# Designing a minibinder against a Nonomuraea CBM-cenC domain

A phenylalanine at the very C-terminus of the target chain marked the site, alongside aromatic and small polar side chains on neighbouring strands and charged residues in the loops. The target was a CBM-cenC domain-containing protein from Nonomuraea, possibly a single domain of it, and the binder was a 64-residue miniprotein.

Target sequence: MSYLRNPSFEAPDIAPWTRMNQAAAVQYKIWGTSDARSGGAVLVMSTSQMEGSVCQDFTATGPPPSISCFAWVRSASQSPVKGALAIWDLGANRSVAARFTATPEWRLVTCTMDTAGSGPRQIRIEFYLRTTNHELWIDSVNAF

Starting binder sequence: GNSDDDRGRYFKVRIKIYKNTENKKMLADGVFSFKDEEQLDKFVELLREDVKKEPGVTMEAERL

The two are predicted to dock like this:
């Protein structure tokens, strides 16, 4: 079972996903396309400033000592888009990230963070862009 | 390998995901590691459910 809401971007907007880092520099849209990896829509995002991001927060309550995430990414065009899929433990102010280079073909990205303790953890799943002014497509995000 | 680095032992799976076309276009090919076997099991389960949504795609998972 995945913690994420709106994980395939089928809702008319990105909620509960939100812009976070460099938020004013981040542009996004939900885009209906037959080129979606699954369903009929993808999240499209770009940033005019390095490390512009979108994220979703949730509370993890399960006993496993780690949080894992996977997602499918591609670039909108032949221009590659570098980015990162990050997991934060907000209470511990710790993160791990998996860097990727998106091309016009859908590729799987995964990230796993070991967490400590036994209580609820406040977790953030965040996509950062390291290439400015080019669009990344995201679909089918899972966190567990 | 380095046994000191293996003290926390990892559960590993090789995942290949490809289109069932003549060229067998690869969508994913990698080895994924987890400290917790339950986490590996969930990864594979959720990924198979995700891949099932796309017709004409095959997923292979090999525990290492």
């Amino acid at each position: 079972m995945s913690y994420l809401r709106n994980p395939s971007f089928e809702a008319p907007d990105i909620a509960p996903w939100t812009r976070m880092n460099q938020a004013a520099a981040v542009q996004y849209k939900i885009w209906g396309t037959s080129d979606a990896r699954s369903g009929g829509a993808v999240l499209v995002m770009s940033t005019s400033q390095m490390e512009g991001s979108v994220c979703q927060d949730f509370t993890a309550t399960g006993p496993p000592p780690s949080i894992s995430c996977f997602a499918w990414v591609r670039s909108a065009s032949q221009s590659p888009v570098k980015g990162a899929l990050a997991i934060w433990d907000l209470g511990a102010n710790r993160s791990v990230a998996a860097r990727f280079t998106a091309t016009p073909e859908w590729r799987l990205v995964t990230c796993t963070m070991d967490t400590a303790g036994s209580g609820p953890r406040q977790i953030r799943i965040e996509f950062y862009l390291r290439t400015t002014n080019h669009e990344l497509w995201i679909d089918s995000v899972n966190a567990f | 390998g380095n046994s000191d680095d293996d003290r926390g032992r990892y559960f590993k799976v090789r995942i290949k995901i490809y289109k069932n076309t003549e060229n067998k276009k690869m969508l994913a090919d990698g080895v994924f590691s987890f400290k917790d076997e339950e986490q590996l099991d969930k990864f594979v389960e959720l990924l198979r459910e995700d891949v099932k949504k796309e017709p004409g795609v095959t997923m292979e998972a090999e525990r290492l």

All structures and binding outcomes were computed predictions, not measurements. Each trial edited the running best, initially the starting binder, and was compared with it. Edited residues always belonged to the binder.

## The second helix and its flanking segments

Trial 1 combined Leu27Asp and Gln39Tyr. Leu27, in strand 2, had rested on target Trp72, while Gln39, in helix 2, had touched target Phe144 and hydrogen-bonded to its backbone and to target Ser68. The predicted binding outlook was strongly negative. No reliable pose emerged, so the cause could have been a charge beside the tryptophan, a bulky ring at position 39, or both.

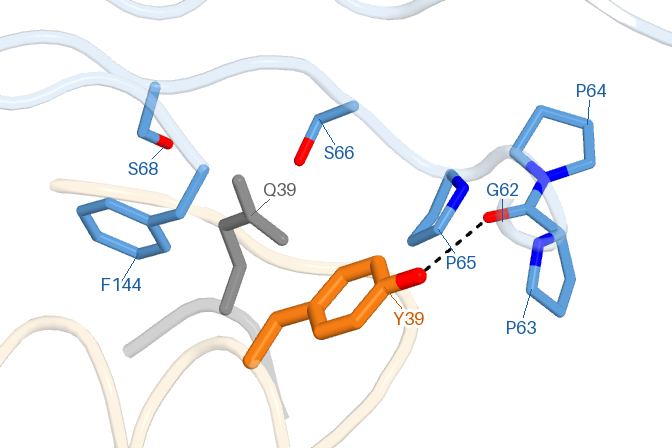
Gln39Tyr near target Pro65, Ser66, Ser68 and Phe144, with the old side chain gray, the new one orange and target residues blue. The close-ups each come from a single predicted structure, whose polar contacts are dashed; the description keeps to bonds found in a majority of the models.

Trial 2 made Asp36Arg and Glu38Lys. Loop residue Asp36 had grazed target Pro64 and Pro65, and Glu38, in helix 2, had no lasting partner. The edits left the modelled hold on the target about as it was. Arg36 lay against target Pro65 and Lys38 stayed free, suggesting that charge mattered little here. Neither edit was kept.

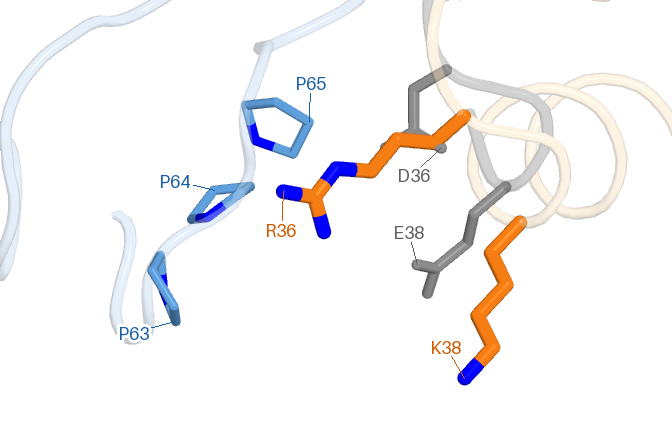
Asp36Arg and Glu38Lys, with target Pro63, Pro64 and Pro65.

Trial 3 paired Phe43Val with Glu54Leu. Phe43, in helix 2, had contacted target Phe70, Thr110 and Phe144, and loop residue Glu54 had formed a salt bridge with target Arg37. What the pair did was sharply reduce predicted binding. The binder could not be placed with confidence, plausibly because it had lost a large packing surface and a charge pair together.

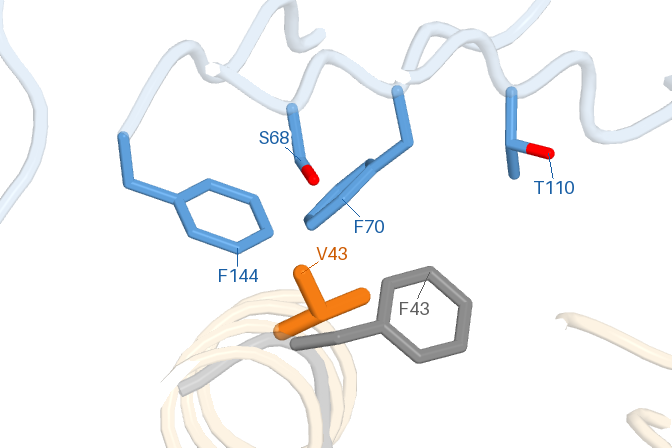
Phe43Val laid onto the earlier pose, with target Ser68, Phe70, Thr110 and Phe144.

Trial 4 made Leu47Ile alone, at a helix 2 position that had touched target Phe70 and Leu108. The computed outlook was far poorer, with no dependable pose. Isoleucine matches leucine in size but branches nearer the backbone, so shape or helix preference probably mattered.

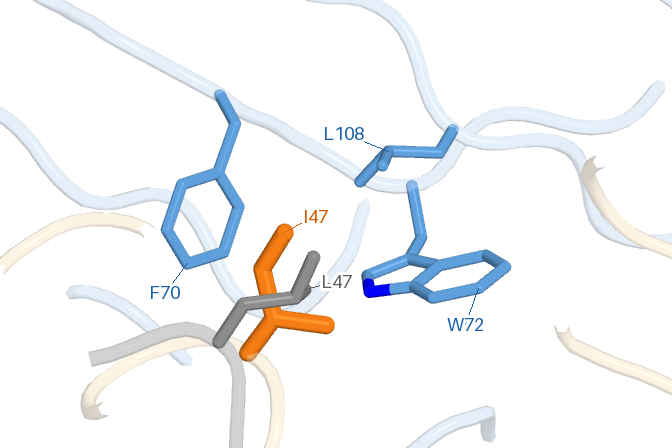
Leu47Ile, with target Phe70, Trp72 and Leu108.

Trial 5 introduced Lys25Met and Lys42Phe. Loop residue Lys25 had lain against target Glu105 in a salt bridge, and Lys42, in helix 2, had leaned on target Phe144. The predicted hold became much looser. The pose was uncertain, and the lost charge pair could not be separated from the added ring as a cause.

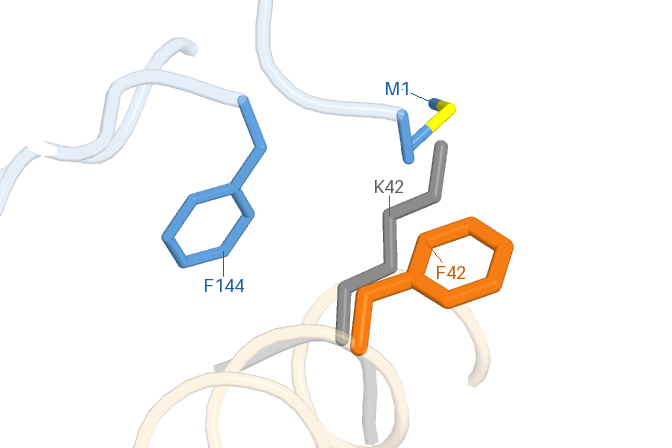
Lys42Phe, with target Met1 and Phe144.

Trial 6 made Leu47Phe, again replacing the leucine that met target Phe70 and Leu108. The effect was a large drop in predicted binding, and no trustworthy pose was found. Together with the isoleucine result, this implied that position 47 needed leucine's particular shape as well as hydrophobicity.

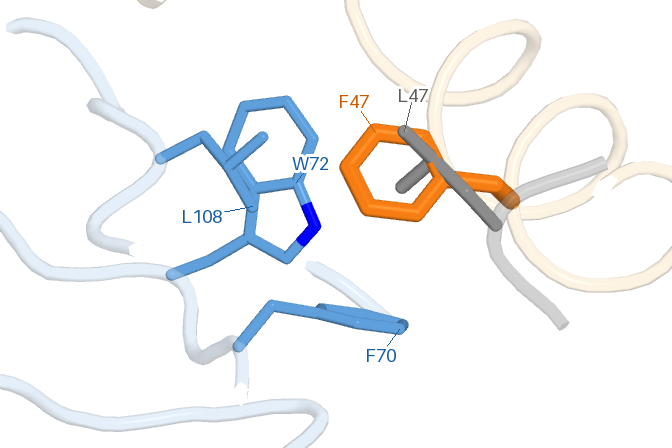
Leu47Phe, with target Phe70, Trp72 and Leu108.

## Around the target's serines, prolines and C-terminus

Trial 7 combined Phe34Glu and Gln39Arg. Phe34, in strand 2, had only brushed target Ser68 and Thr112, while Gln39 had engaged target Ser68 and Phe144. The predicted outlook was positive, and this design became the running best. Glu34 hydrogen-bonded to target Ser66 and Ser68. Arg39 lay against target Pro65 and Phe144, with hydrogen bonds to the Ser66 side chain and the backbones of Ser66 and Phe144. Elsewhere, binder Lys19 gained a salt bridge to target Glu105, and the backbones of binder Met26 and Leu27 bonded to target Arg107 and the Leu108 backbone, respectively. Long polar side chains apparently suited this patch of hydroxyl and backbone groups, although neither edit was tested alone.

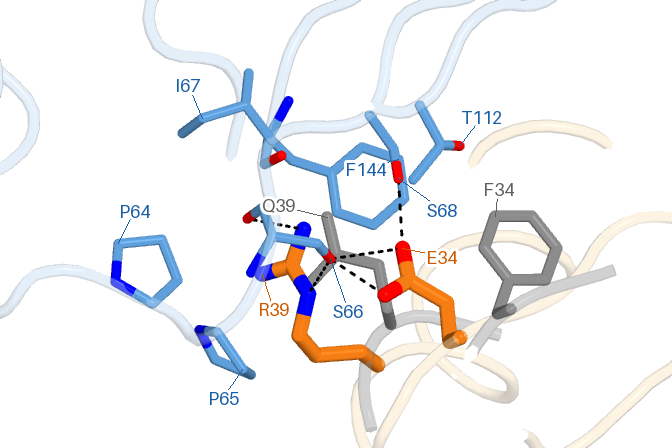
Gln39Arg and Phe34Glu, with target Pro65, Ser66, Ser68, Thr112 and Phe144.

Trial 8 made Phe43Ser, replacing the ring that sat among target Phe70, Thr110 and Phe144. It left the modelled hold far looser. Ser43 reached only target Phe144, and binder Lys19, Met26 and Leu27 lost their respective contacts with target Glu105, Arg107 and Trp72. Consistent with trial 3, the large ring seemed to seat the wider interface.

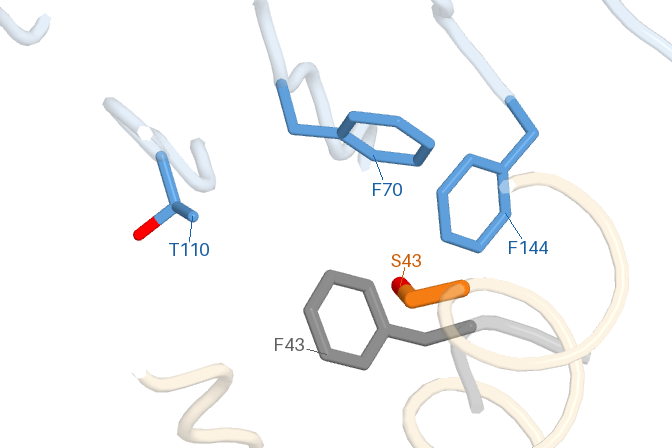
Phe43Ser, with target Phe70, Thr110 and Phe144.

Trial 9 paired Lys35Glu with Lys42Ser. Loop residue Lys35 had formed a salt bridge with target Asp114, and Lys42 had touched target Phe144. What these edits did was greatly weaken predicted binding. Glu35 contacted target Pro65 instead, Ser42 still met Phe144, and binder Arg9 took up target Asp114. Reversing the charge near that aspartate was a likely cost, though the shorter residue 42 may have contributed.

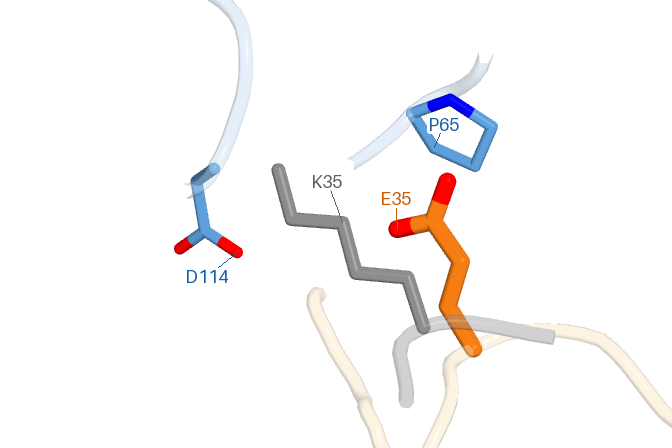
Lys35Glu, with target Pro65 and Asp114.

Trial 10 made Asp36Tyr, where the aspartate had scarcely reached target Pro65. The computed outlook was favorable, and the edit joined the running best. Tyr36 packed against that proline, a common partner for aromatic rings, and presumably fitted it better than arginine had. The gain came even though binder Glu34 now lay near the like-charged target Asp114, and binder Met26 and Leu27 lost their backbone hydrogen bonds.

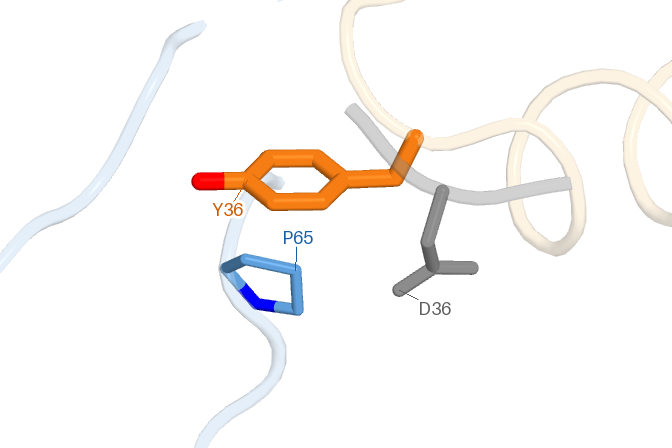
Asp36Tyr, with target Pro65.

Trial 11 introduced Leu27Tyr and Arg39Lys. Leu27 had rested on target Trp72, and Arg39 had spanned target Pro65, Ser66 and Phe144. The expected hold stayed much as it was, and the edits were not retained. Tyr27 still covered target Trp72, while Lys39 touched target Pro64, Ser66 and Phe144 and preserved the bonds to the target backbone. Each replacement probably kept the essential chemistry, a broad nonpolar surface at 27 and a long cation at 39.

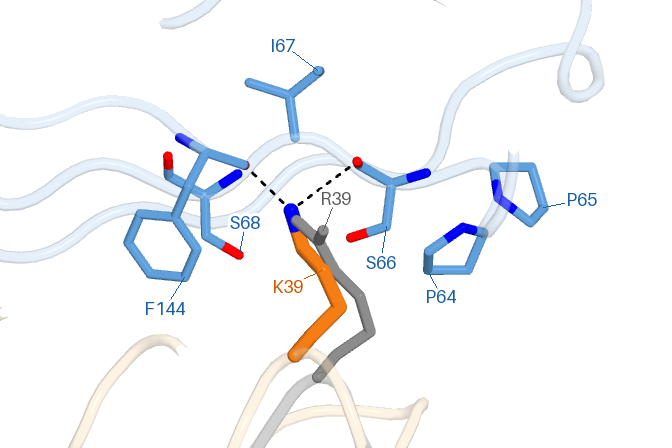
Arg39Lys, with target Pro64, Pro65, Ser66 and Phe144.

## The face of the target's sheet

Trial 12 combined Lys42Tyr and Asp50His in helix 2. Lys42 had touched target Phe144, while Asp50 had formed a salt bridge with target Arg37, hydrogen-bonded to Trp72 and contacted Phe70. In essence, the pair cut predicted binding steeply. Tyr42 met target Met1 as well as Phe144, but His50 retained only target Phe70. Losing the carboxylate's polar contacts was the likelier cause, although it was not isolated.

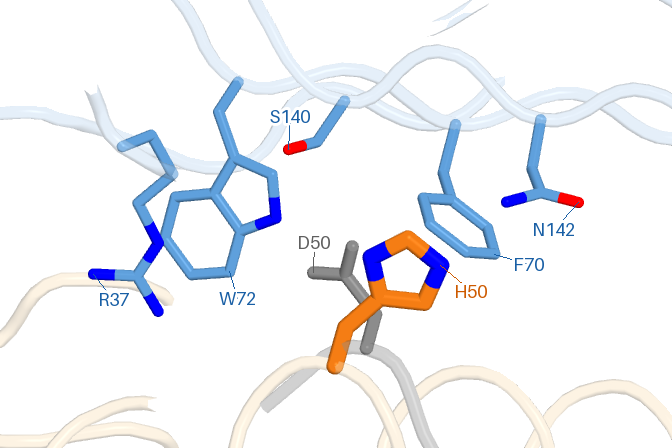
Asp50His, with target Arg37, Phe70, Trp72, Ser140 and Asn142.

Trial 13 made Ala28Phe and Lys42Leu. Ala28, in strand 2, had touched target Leu108, and Lys42 had lain on target Phe144. The predicted outlook was positive, and both edits entered the running best. Phe28 extended across target Leu108 and Thr110, and Leu42 stayed on Phe144. The backbone bonds of binder Met26 and Leu27 returned, while binder Phe43 and Leu46 left target Phe70. Fuller nonpolar coverage probably helped, through either edit or both.

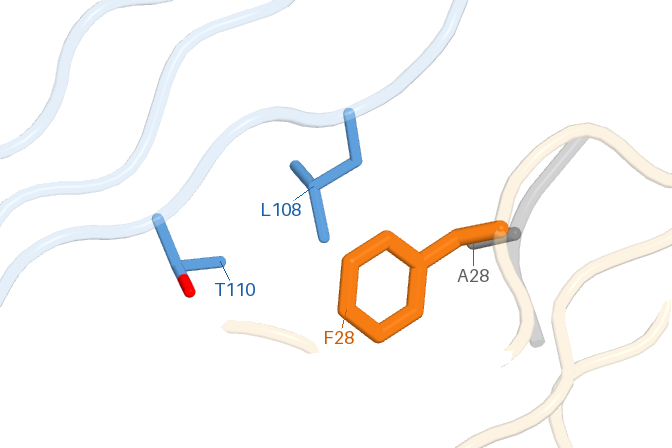
Ala28Phe, with target Leu108 and Thr110.

## The binder's N-terminus and the interface margins

Trial 14 made Ser3Asp at a loop position with no persistent target contact. The modelled hold was essentially unchanged. Asp3 also found no partner, which presumably explained the result, and it was not kept.

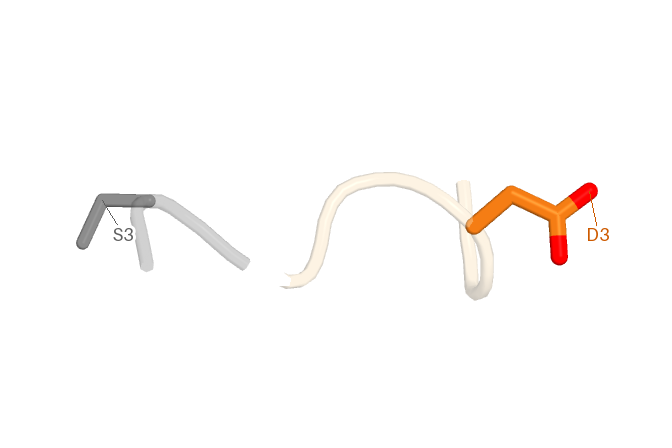
Ser3Asp, with the old binder laid onto the new pose and no target residue close enough to draw.

Trial 15 paired Gly1Asn, at the chain's start, with Asp5Gln, in helix 1; neither old residue had steadily engaged the target. What they did was leave predicted binding about where it was. Both new residues remained unengaged, probably too remote to matter, and neither was carried forward.

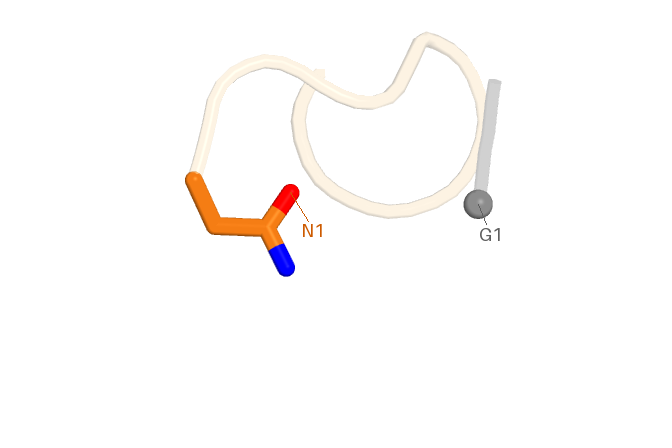
Gly1Asn, with the old binder laid onto the new pose and no target residue nearby.

Trial 16 made Lys53Ser in helix 2. Lys53 had touched target Ser38 in the starting design but had no stable partner in the running best. The computed outlook was neutral, and the edit was set aside. Ser53 likewise made no lasting contact, suggesting that this side chain contributed little.

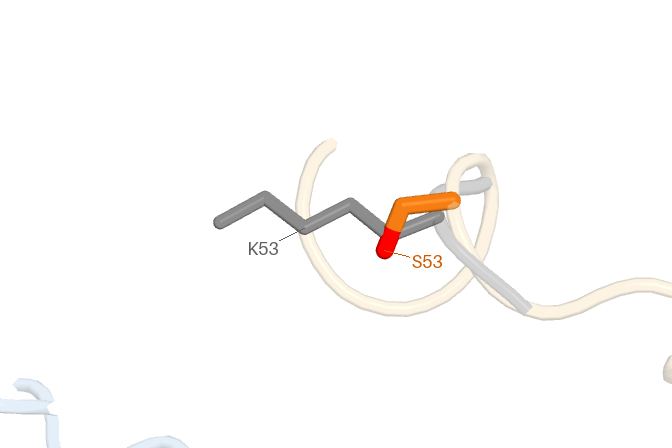
Lys53Ser, with no target residue within drawing range.

Trial 17 combined Gly1Asn and Glu34Tyr. Gly1 had no steady partner, and Glu34 had hydrogen-bonded to target Ser66. The predicted hold became far looser. Asn1 remained free, Tyr34 bonded to target Ser68 instead, and binder Met26 and Leu27 lost their backbone hydrogen bonds. Since Gly1Asn had appeared harmless in trial 15, the ring at 34 was the probable cause, perhaps by shifting strand 2.

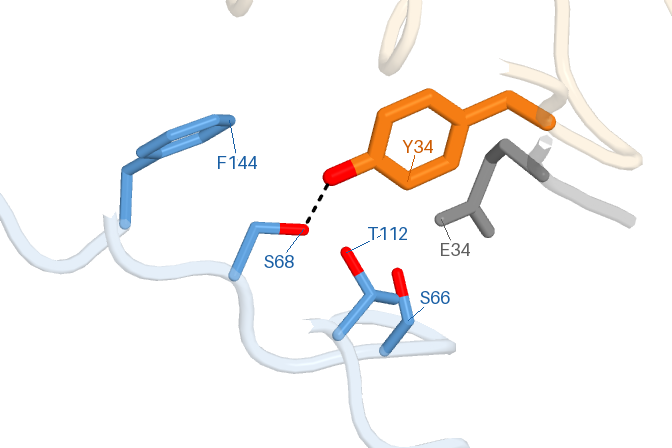
Glu34Tyr, with target Ser66, Ser68, Thr112 and Phe144.

## The interface as a whole

The overall best design came from trial 13 and carried Ala28Phe, Phe34Glu, Asp36Tyr, Gln39Arg and Lys42Leu. It was predicted to bind far better than the starting binder, with a confidently modelled interface.

Final binder sequence: GNSDDDRGRYFKVRIKIYKNTENKKMLFDGVFSEKYEERLDLFVELLREDVKKEPGVTMEAERL

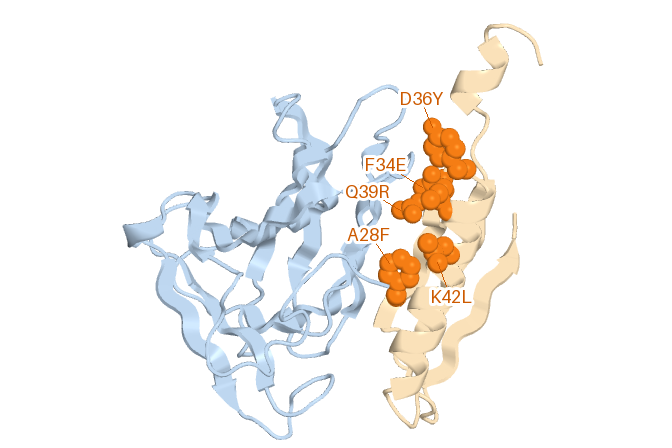
The whole final complex, with the target pale blue, the binder pale orange and side chains that differ from the start as orange spheres.

The predictions favored a closely fitted nonpolar centre over target Phe70, Leu108, Thr110 and Phe144. Single edits supported phenylalanine at binder position 43 and leucine at 47, while Phe28 and Leu42 were supported as a pair. Binder position 27 accommodated leucine or tyrosine against target Trp72, and tyrosine at 36 was favored against target Pro65.

Around that centre, the predictions favored glutamate at binder position 34 beside the target's serines, and arginine or lysine at 39 reaching the backbones of target Ser66 and Phe144. Paired edits suggested, less firmly, keeping binder Lys35 opposite target Asp114, binder Lys25 near target Glu105, and binder Asp50 and Glu54 opposite target Arg37. The changes to avoid were shrinking residue 43, reshaping residue 47, placing a ring at 34 and, probably, removing those complementary charges. Edits at the binder's N-terminus or positions 38 and 53 offered no predicted gain.